# Designing a minibinder for a YkgJ family protein

Our target is a YkgJ family cysteine cluster protein from Aminithiophilus ramosus, or possibly one domain of it.

Target sequence: MDGPKSDKPWWWTGLKFECLGCGRCCRGEPGAIWFTEEEERMLAARIASNLEEFRRRYVTGRYGRPSIVEKANGECRLLDGATGRCTVYGLRPLQCRLFPFWPSLLASPRAWMEESRRCPGMNQGKEHSGEEIAALL

The site we are looking at combines loops, short stretches of strand and helices, and offers aromatic, polar and charged side chains. Against it we place an 84-residue minibinder.

Starting binder: SPKEEKRIAFLEAVQMGFNFYGWVREQFAEIDRANPGLSASEAAQAVLERLEEEFGLKGVITDEDKRDLRRKIRYYIREARAEQ

Here is the predicted structure of the unmutated complex.
Amino acid sequence: MDGPKSDKPWWWTGLKFECLGCGRCCRGEPGAIWFTEEEERMLAARIASNLEEFRRRYVTGRYGRPSIVEKANGECRLLDGATGRCTVYGLRPLQCRLFPFWPSLLASPRAWMEESRRCPGMNQGKEHSGEEIAALL
Amino acid sequence: SPKEEKRIAFLEAVQMGFNFYGWVREQFAEIDRANPGLSASEAAQAVLERLEEEFGLKGVITDEDKRDLRRKIRYYIREARAEQ
Repeated sequence: MDGPKSDKPWWWTGLKFECLGCGRCCRGEPGAIWFTEEEERMLAARIASNLEEFRRRYVTGRYGRPSIVEKANGECRLLDGATGRCTVYGLRPLQCRLFPFWPSLLASPRAWMEESRRCPGMNQGKEHSGEEIAALL
Repeated sequence: SPKEEKRIAFLEAVQMGFNFYGWVREQFAEIDRANPGLSASEAAQAVLERLEEEFGLKGVITDEDKRDLRRKIRYYIREARAEQ
């Protein structure tokens, strides 16, 4: 089989993904949701009275950098737990908008498969071509 | 500084750059096999020590970084145990 020796990544034929609104990526997994200054400004304008209030109510330090805080139950502060939907879906920080097309998950079929056991939207729904995925990276 | 650059690069890699989830699961499987009675917190600390050794992070990551990493590692361990 001479296809695996091409200079194209293993995902070049495309991958399926469609967000099912389960909230799994916003629930329980500790981490950091970092954001740019522009993203912070847009979020603050949408959900707070001013930047100071936004920082006080929604931001904590993770790895020495500002990150969206979690609720007491471990869910992202911006998740609507009742619906499973992000309250700022159209303004999500870039890392959330790129999921699951992260370098770590695209590094191998195994990495993708392992995450697909946790995210029910992977391997179904819309086909994302290799060109589309490459443009995200 | 080179140390701070290494710290930043590593922490960004944990978030998006390499399969940290898979790596943690592999370490936990080995640790759990050898020491099946460890709490999730104890196992997470053991995984963190392996992380520091493998990636040369002593003196590079802060105590705050370690607390955040242990929290993430512990979550993955609890998830792995729940799947059994």

Every structure here is computed, and every statement about binding rests on a prediction rather than a measurement. Each round makes substitutions in the best binder so far, which we call the parent sequence.

## Round 1: E26→D

With E26→D, the predicted interaction is undisturbed. In the binder's helix 2, the shorter aspartate keeps glutamate's salt bridge to target R110, so either acid seems to serve. The parent sequence stays.

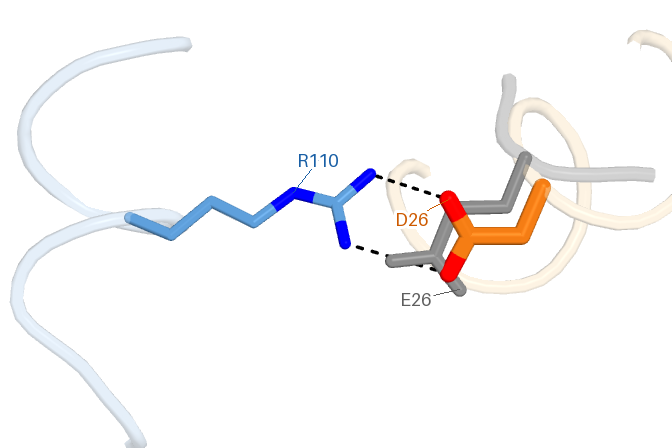
E26→D beside target R110, with the old side chain in gray, the new one in orange and target residues in blue. Only one of the repeated predictions is pictured each time, with dashes for its possible hydrogen bonds; only those that persist from model to model count as bonds in the text.

## Round 2: Y75→N

It seems the Y75→N variant binds less strongly than the parent sequence in the prediction. The tyrosine, in helix 4, lies against target G28, E29 and P30. With asparagine, the binder has no reliable placement, perhaps because a small amide cannot cover this loop as a broad ring does. We keep tyrosine.

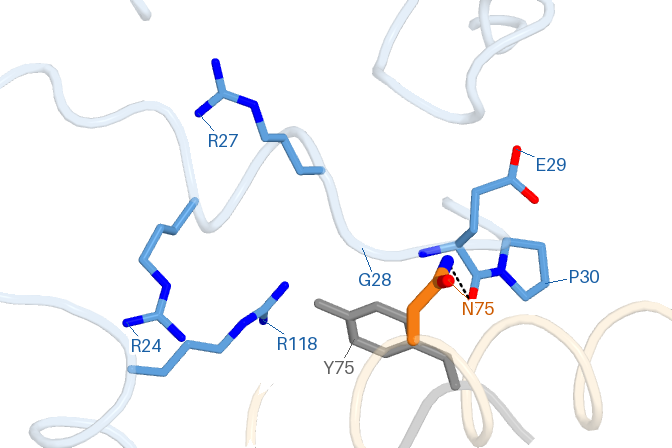
Y75→N with target G28, E29, P30 and their neighbors.

## Round 3: E64→D and Y75→L

Put simply, E64→D and Y75→L together make the binder stick less tightly in the model. Binder E64, also in helix 4, only grazes target residues 61 to 64, and the variant again cannot be placed with confidence. Leucine may be a poor stand-in for a flat ring, but we cannot separate the two substitutions. Neither is kept.

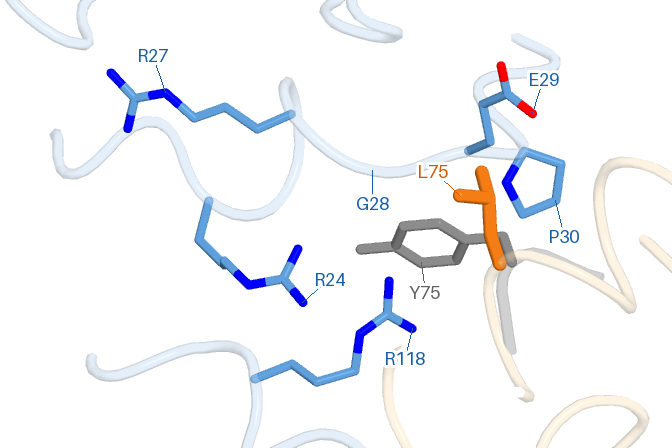
Y75→L with target G28, E29, P30 and their neighbors.

## Round 4: F18→Y and Y75→D

Due to F18→Y and Y75→D, the computed interaction is undermined. Binder F18, in a loop, only brushes target S104, while aspartate at 75 removes the ring and could bring negative charge near target E29. The binding arrangement is uncertain, and we drop both. Losing Y75 is the common thread in these weakened variants.

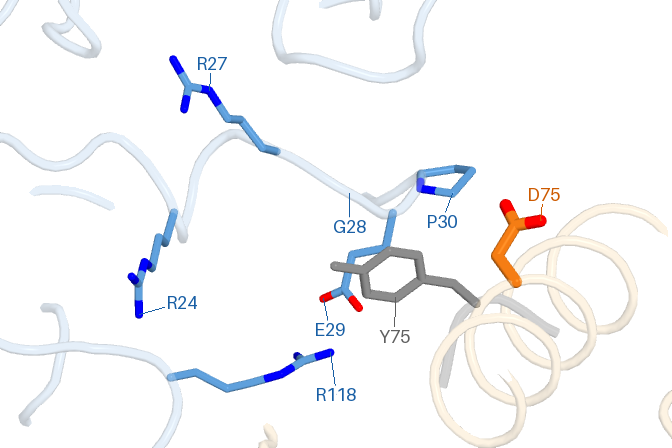
Y75→D with target G28, E29, P30 and their neighbors.

## Round 5: E79→M

The E79→M variant is predicted to bind about as strongly as the parent sequence. This helix 4 glutamate forms salt bridges with target R24 and R118. Methionine gives them up but still rests against R118, suggesting the charge is dispensable. E79 stays.

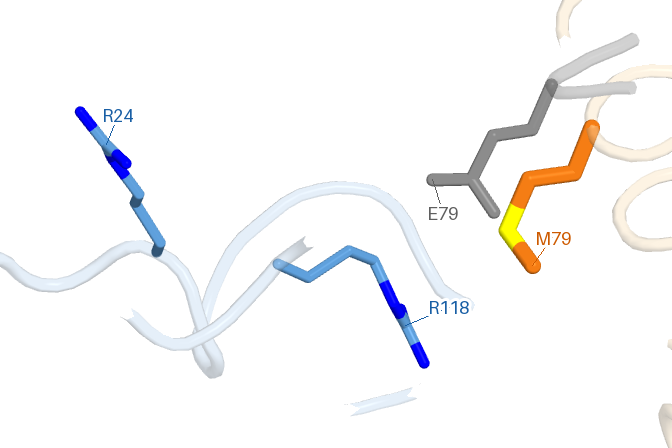
E79→M with target R24 and R118.

## Round 6: K72→R

K72→R leaves the modelled binder sticking much as before. In helix 4, lysine makes a salt bridge with target E29 and a hydrogen bond to the backbone of target P30. Arginine only skims that loop, but binder Y75 gains a hydrogen bond to the target's G28 backbone, which may compensate. We keep lysine.

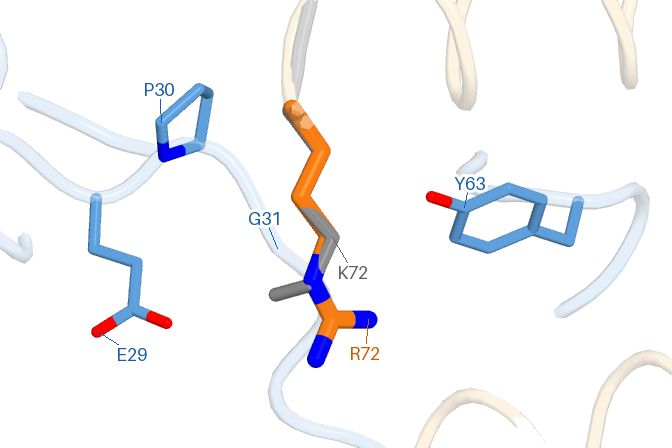
K72→R with target E29, P30, G31 and Y63.

## Round 7: Y21→R

Due to Y21→R, the predicted interaction is greatly reinforced. The tyrosine, in helix 2, rests against target E114 and R118. Arginine forms a salt bridge with E114, although it also sits near the positive R118. The charge pairing plausibly outweighs that repulsion, and this variant becomes the parent sequence.

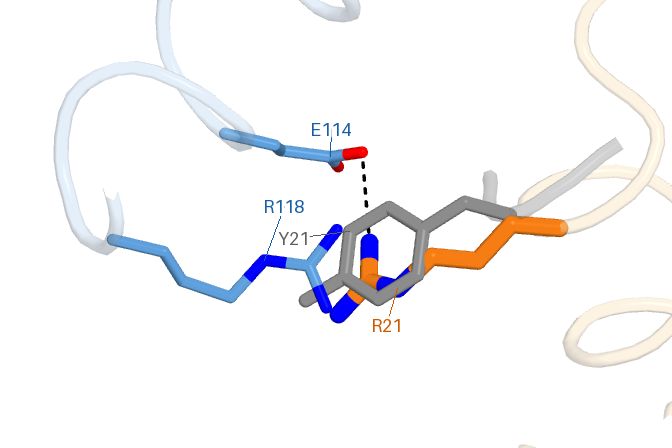
Y21→R with target E114 and R118.

## Round 8: R67→H

The R67→H variant appears, by computation, to bind about as strongly as the parent sequence. Neither side chain at this helix 4 position touches the target consistently, so there is little to gain or lose. R67 stays.

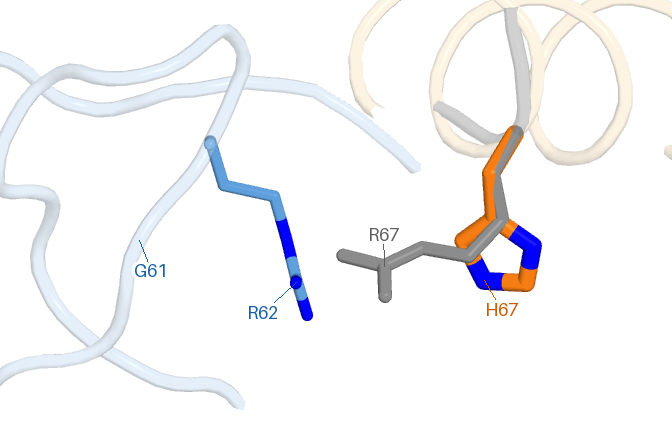
R67→H with target G61 and R62.

## Round 9: L11→F

Put simply, L11→F is predicted to make the binder stick more tightly. Leucine in helix 1 reaches only target Y63, whereas phenylalanine touches both Y63 and W34, probably making better use of this aromatic patch.

The surroundings adjust too. Binder R7 and D68 lose hydrogen bonds to the target's Y63 backbone, and binder L69 loses touch with that residue. Meanwhile, binder N19 settles against target A111, and binder R21 against target R118. We carry F11 forward.

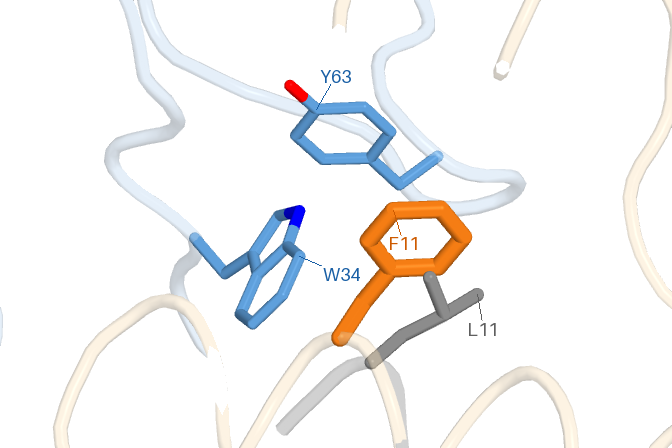
L11→F with target W34 and Y63.

## Round 10: I8→R and G17→Q

With I8→R and G17→Q, the modelled interaction is reinforced. In helix 1, isoleucine hardly touches target R65, and arginine finds no lasting partner. In the binder's loop, glutamine supplies a side chain where glycine has none, and it rests on target P103.

Binder Q15 now packs against target Q95 and hydrogen-bonds to it, binder L69 returns to target Y63, and binder N19 eases away from target A111. The contacts point toward the loop, but the credit belongs to the pair. Both enter the parent sequence.

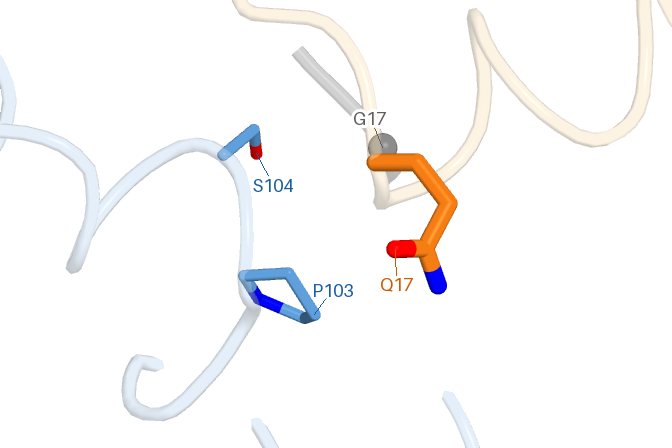
G17→Q with target P103 and S104.

## Round 11: Q17→H

It seems the Q17→H variant matches the parent sequence in predicted strength. Histidine also leans on target P103, so this contact apparently does not need glutamine's amide. We keep Q17.

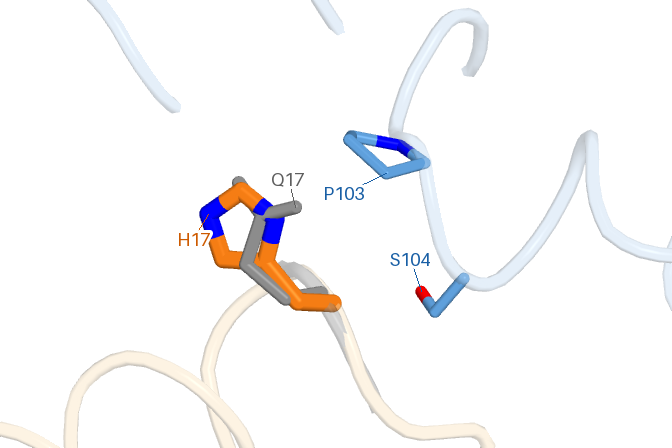
Q17→H with target P103 and S104.

## Round 12: F18→L

F18→L leaves the binder's computed grip essentially unchanged. Both side chains only brush target S104, so the ring seems to add little at the interface. F18 stays.

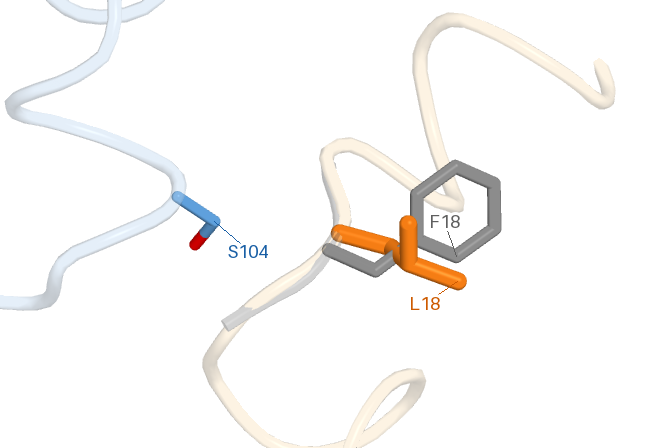
F18→L with target S104.

## Round 13: R7→L and F11→Y

Due to R7→L and F11→Y, the predicted interaction is severely undermined. In helix 1, leucine loses arginine's faint contact with target Y63 and G64. Tyrosine still touches target W34 and Y63, but binder Q15 loses its hold on target Q95. The added hydroxyl may fit poorly, though either substitution could be responsible, and the contacts do not fully explain so large a drop. We discard both.

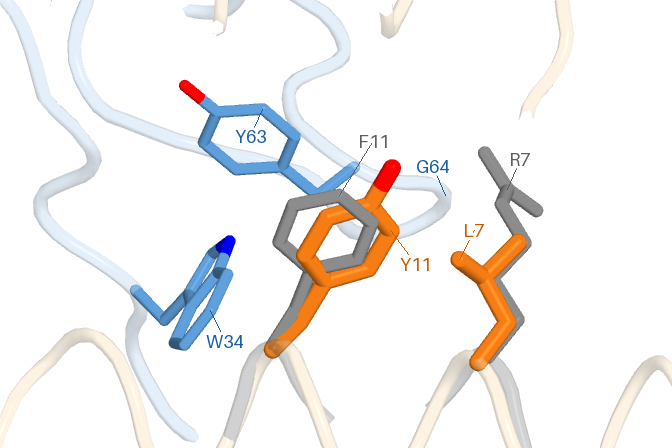
F11→Y and R7→L with target W34, Y63 and G64.

## Round 14: Q17→G and D68→F

The variant with Q17→G and D68→F is expected to bind less strongly than the parent sequence. Glycine gives up the packing on target P103. In helix 4, phenylalanine still lies against target R62 and Y63, but cannot make aspartate's salt bridge to R62.

Binder Q15 loses target Q95 and binder L69 loses target Y63, while binder N19 regains target A111. Either substitution could account for the decline, and neither is kept.

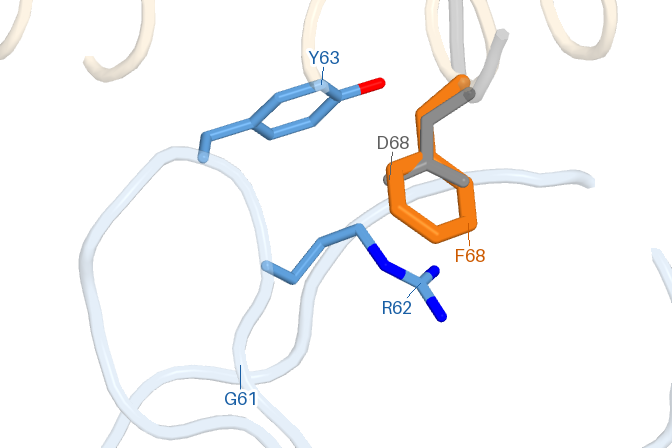
D68→F with target G61, R62 and Y63.

## Round 15: N19→H and Y76→F

In short, N19→H and Y76→F leave the binder sticking as before in the model. In the loop, histidine packs against target A111, which asparagine only grazes. In helix 4, phenylalanine stays against target E29 but lacks the hydroxyl that hydrogen-bonds to it. The effects may be small or may cancel, and the parent sequence stays.

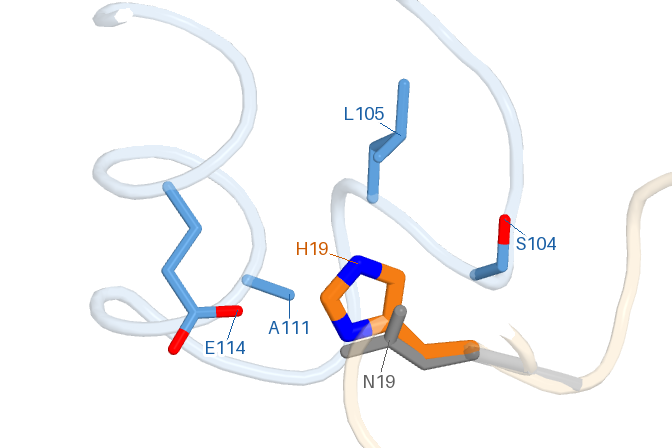
N19→H with target S104, L105, A111 and E114.

## Round 16: F11→L

Due to F11→L, the computed interaction is sharply undermined. Leucine keeps target Y63 but loses W34, and binder Q15 again lets go of target Q95. Binder R7 regains its hydrogen bond to the target's Y63 backbone, binder E12 touches target W34, and binder R21 recovers a lapsed salt bridge to target E114, yet these do not make up the loss. This lone reversal supports the value of phenylalanine, which we keep.

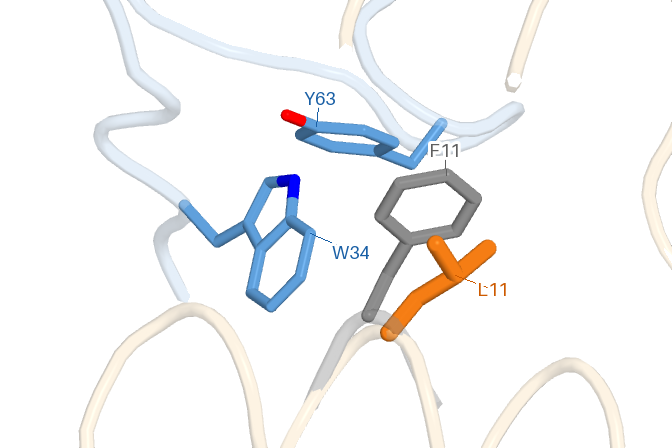
F11→L with target W34 and Y63.

## Round 17: F11→L and Q17→G

It seems the variant with F11→L and Q17→G binds less strongly than the parent sequence in the prediction. Position 11 loses target W34, and position 17 its packing on target P103. Binder Q15 loses target Q95, and binder D65 loses target Y63. In exchange, binder R7 and D68 hydrogen-bond to the target's Y63 backbone, and binder E12 touches target W34.

The drop is milder than with F11→L alone, so any benefit of Q17 may depend on having F11. Neither reversal is kept.

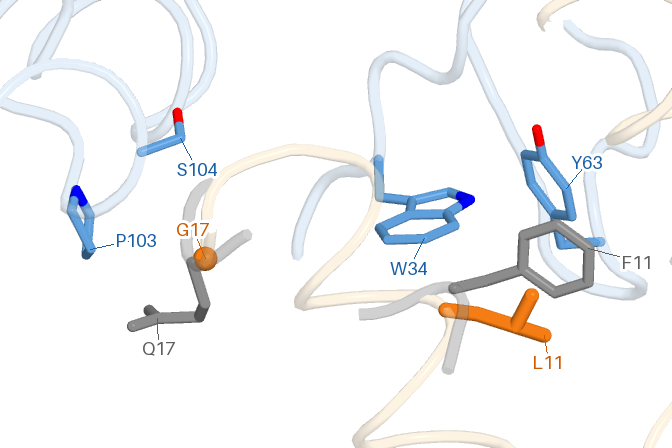
F11→L and Q17→G with target W34, Y63, P103 and S104.

## The final design

The best design overall comes from round 10 and carries I8→R, L11→F, G17→Q and Y21→R. It is predicted to bind far more strongly than the starting binder, with a confidently modelled interface.

Final binder: SPKEEKRRAFFEAVQMQFNFRGWVREQFAEIDRANPGLSASEAAQAVLERLEEEFGLKGVITDEDKRDLRRKIRYYIREARAEQ

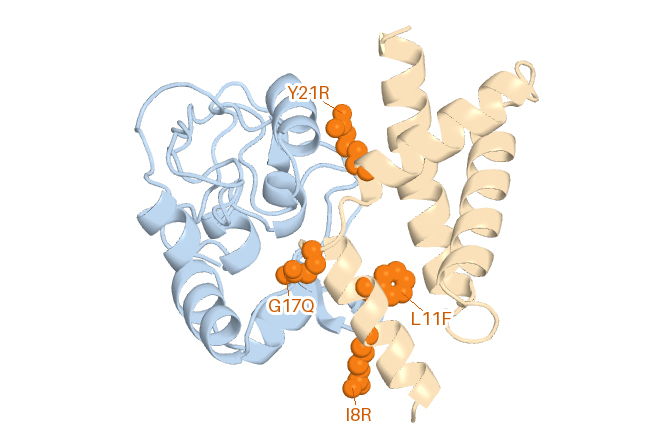
The whole final complex, with the target in pale blue, the binder in pale orange and side chains that differ from the start as orange spheres.

## What this target wants

The predictions favor phenylalanine at binder position 11, spanning target W34 and Y63, and tyrosine at 75, covering target G28 to P30. They favor arginine over tyrosine at 21, beside target E114 and R118, although its salt bridge comes and goes and is absent from the final model.

In the binder's loop, glutamine or histidine at 17 suits target P103. Binder Q15 contacts target A32, W34 and Q95, and its link to Q95 disappears in every weakened variant after round 10. Binder M16 rests on target Q95 and W102 and makes backbone hydrogen bonds to target S104, though neither M16 nor Q15 is ever varied.

Binder D68 and K72 pair with target R62 and E29, but neither salt bridge is shown to be essential. Binder positions 18, 26, 67, 72 and 79 each tolerate the substitution tried there alone.

Above all, the predictions argue against shrinking F11 to leucine or replacing Y75 with a smaller, nonaromatic residue. They also disfavor the pairs R7→L with F11→Y and Q17→G with D68→F, without telling us which member is at fault.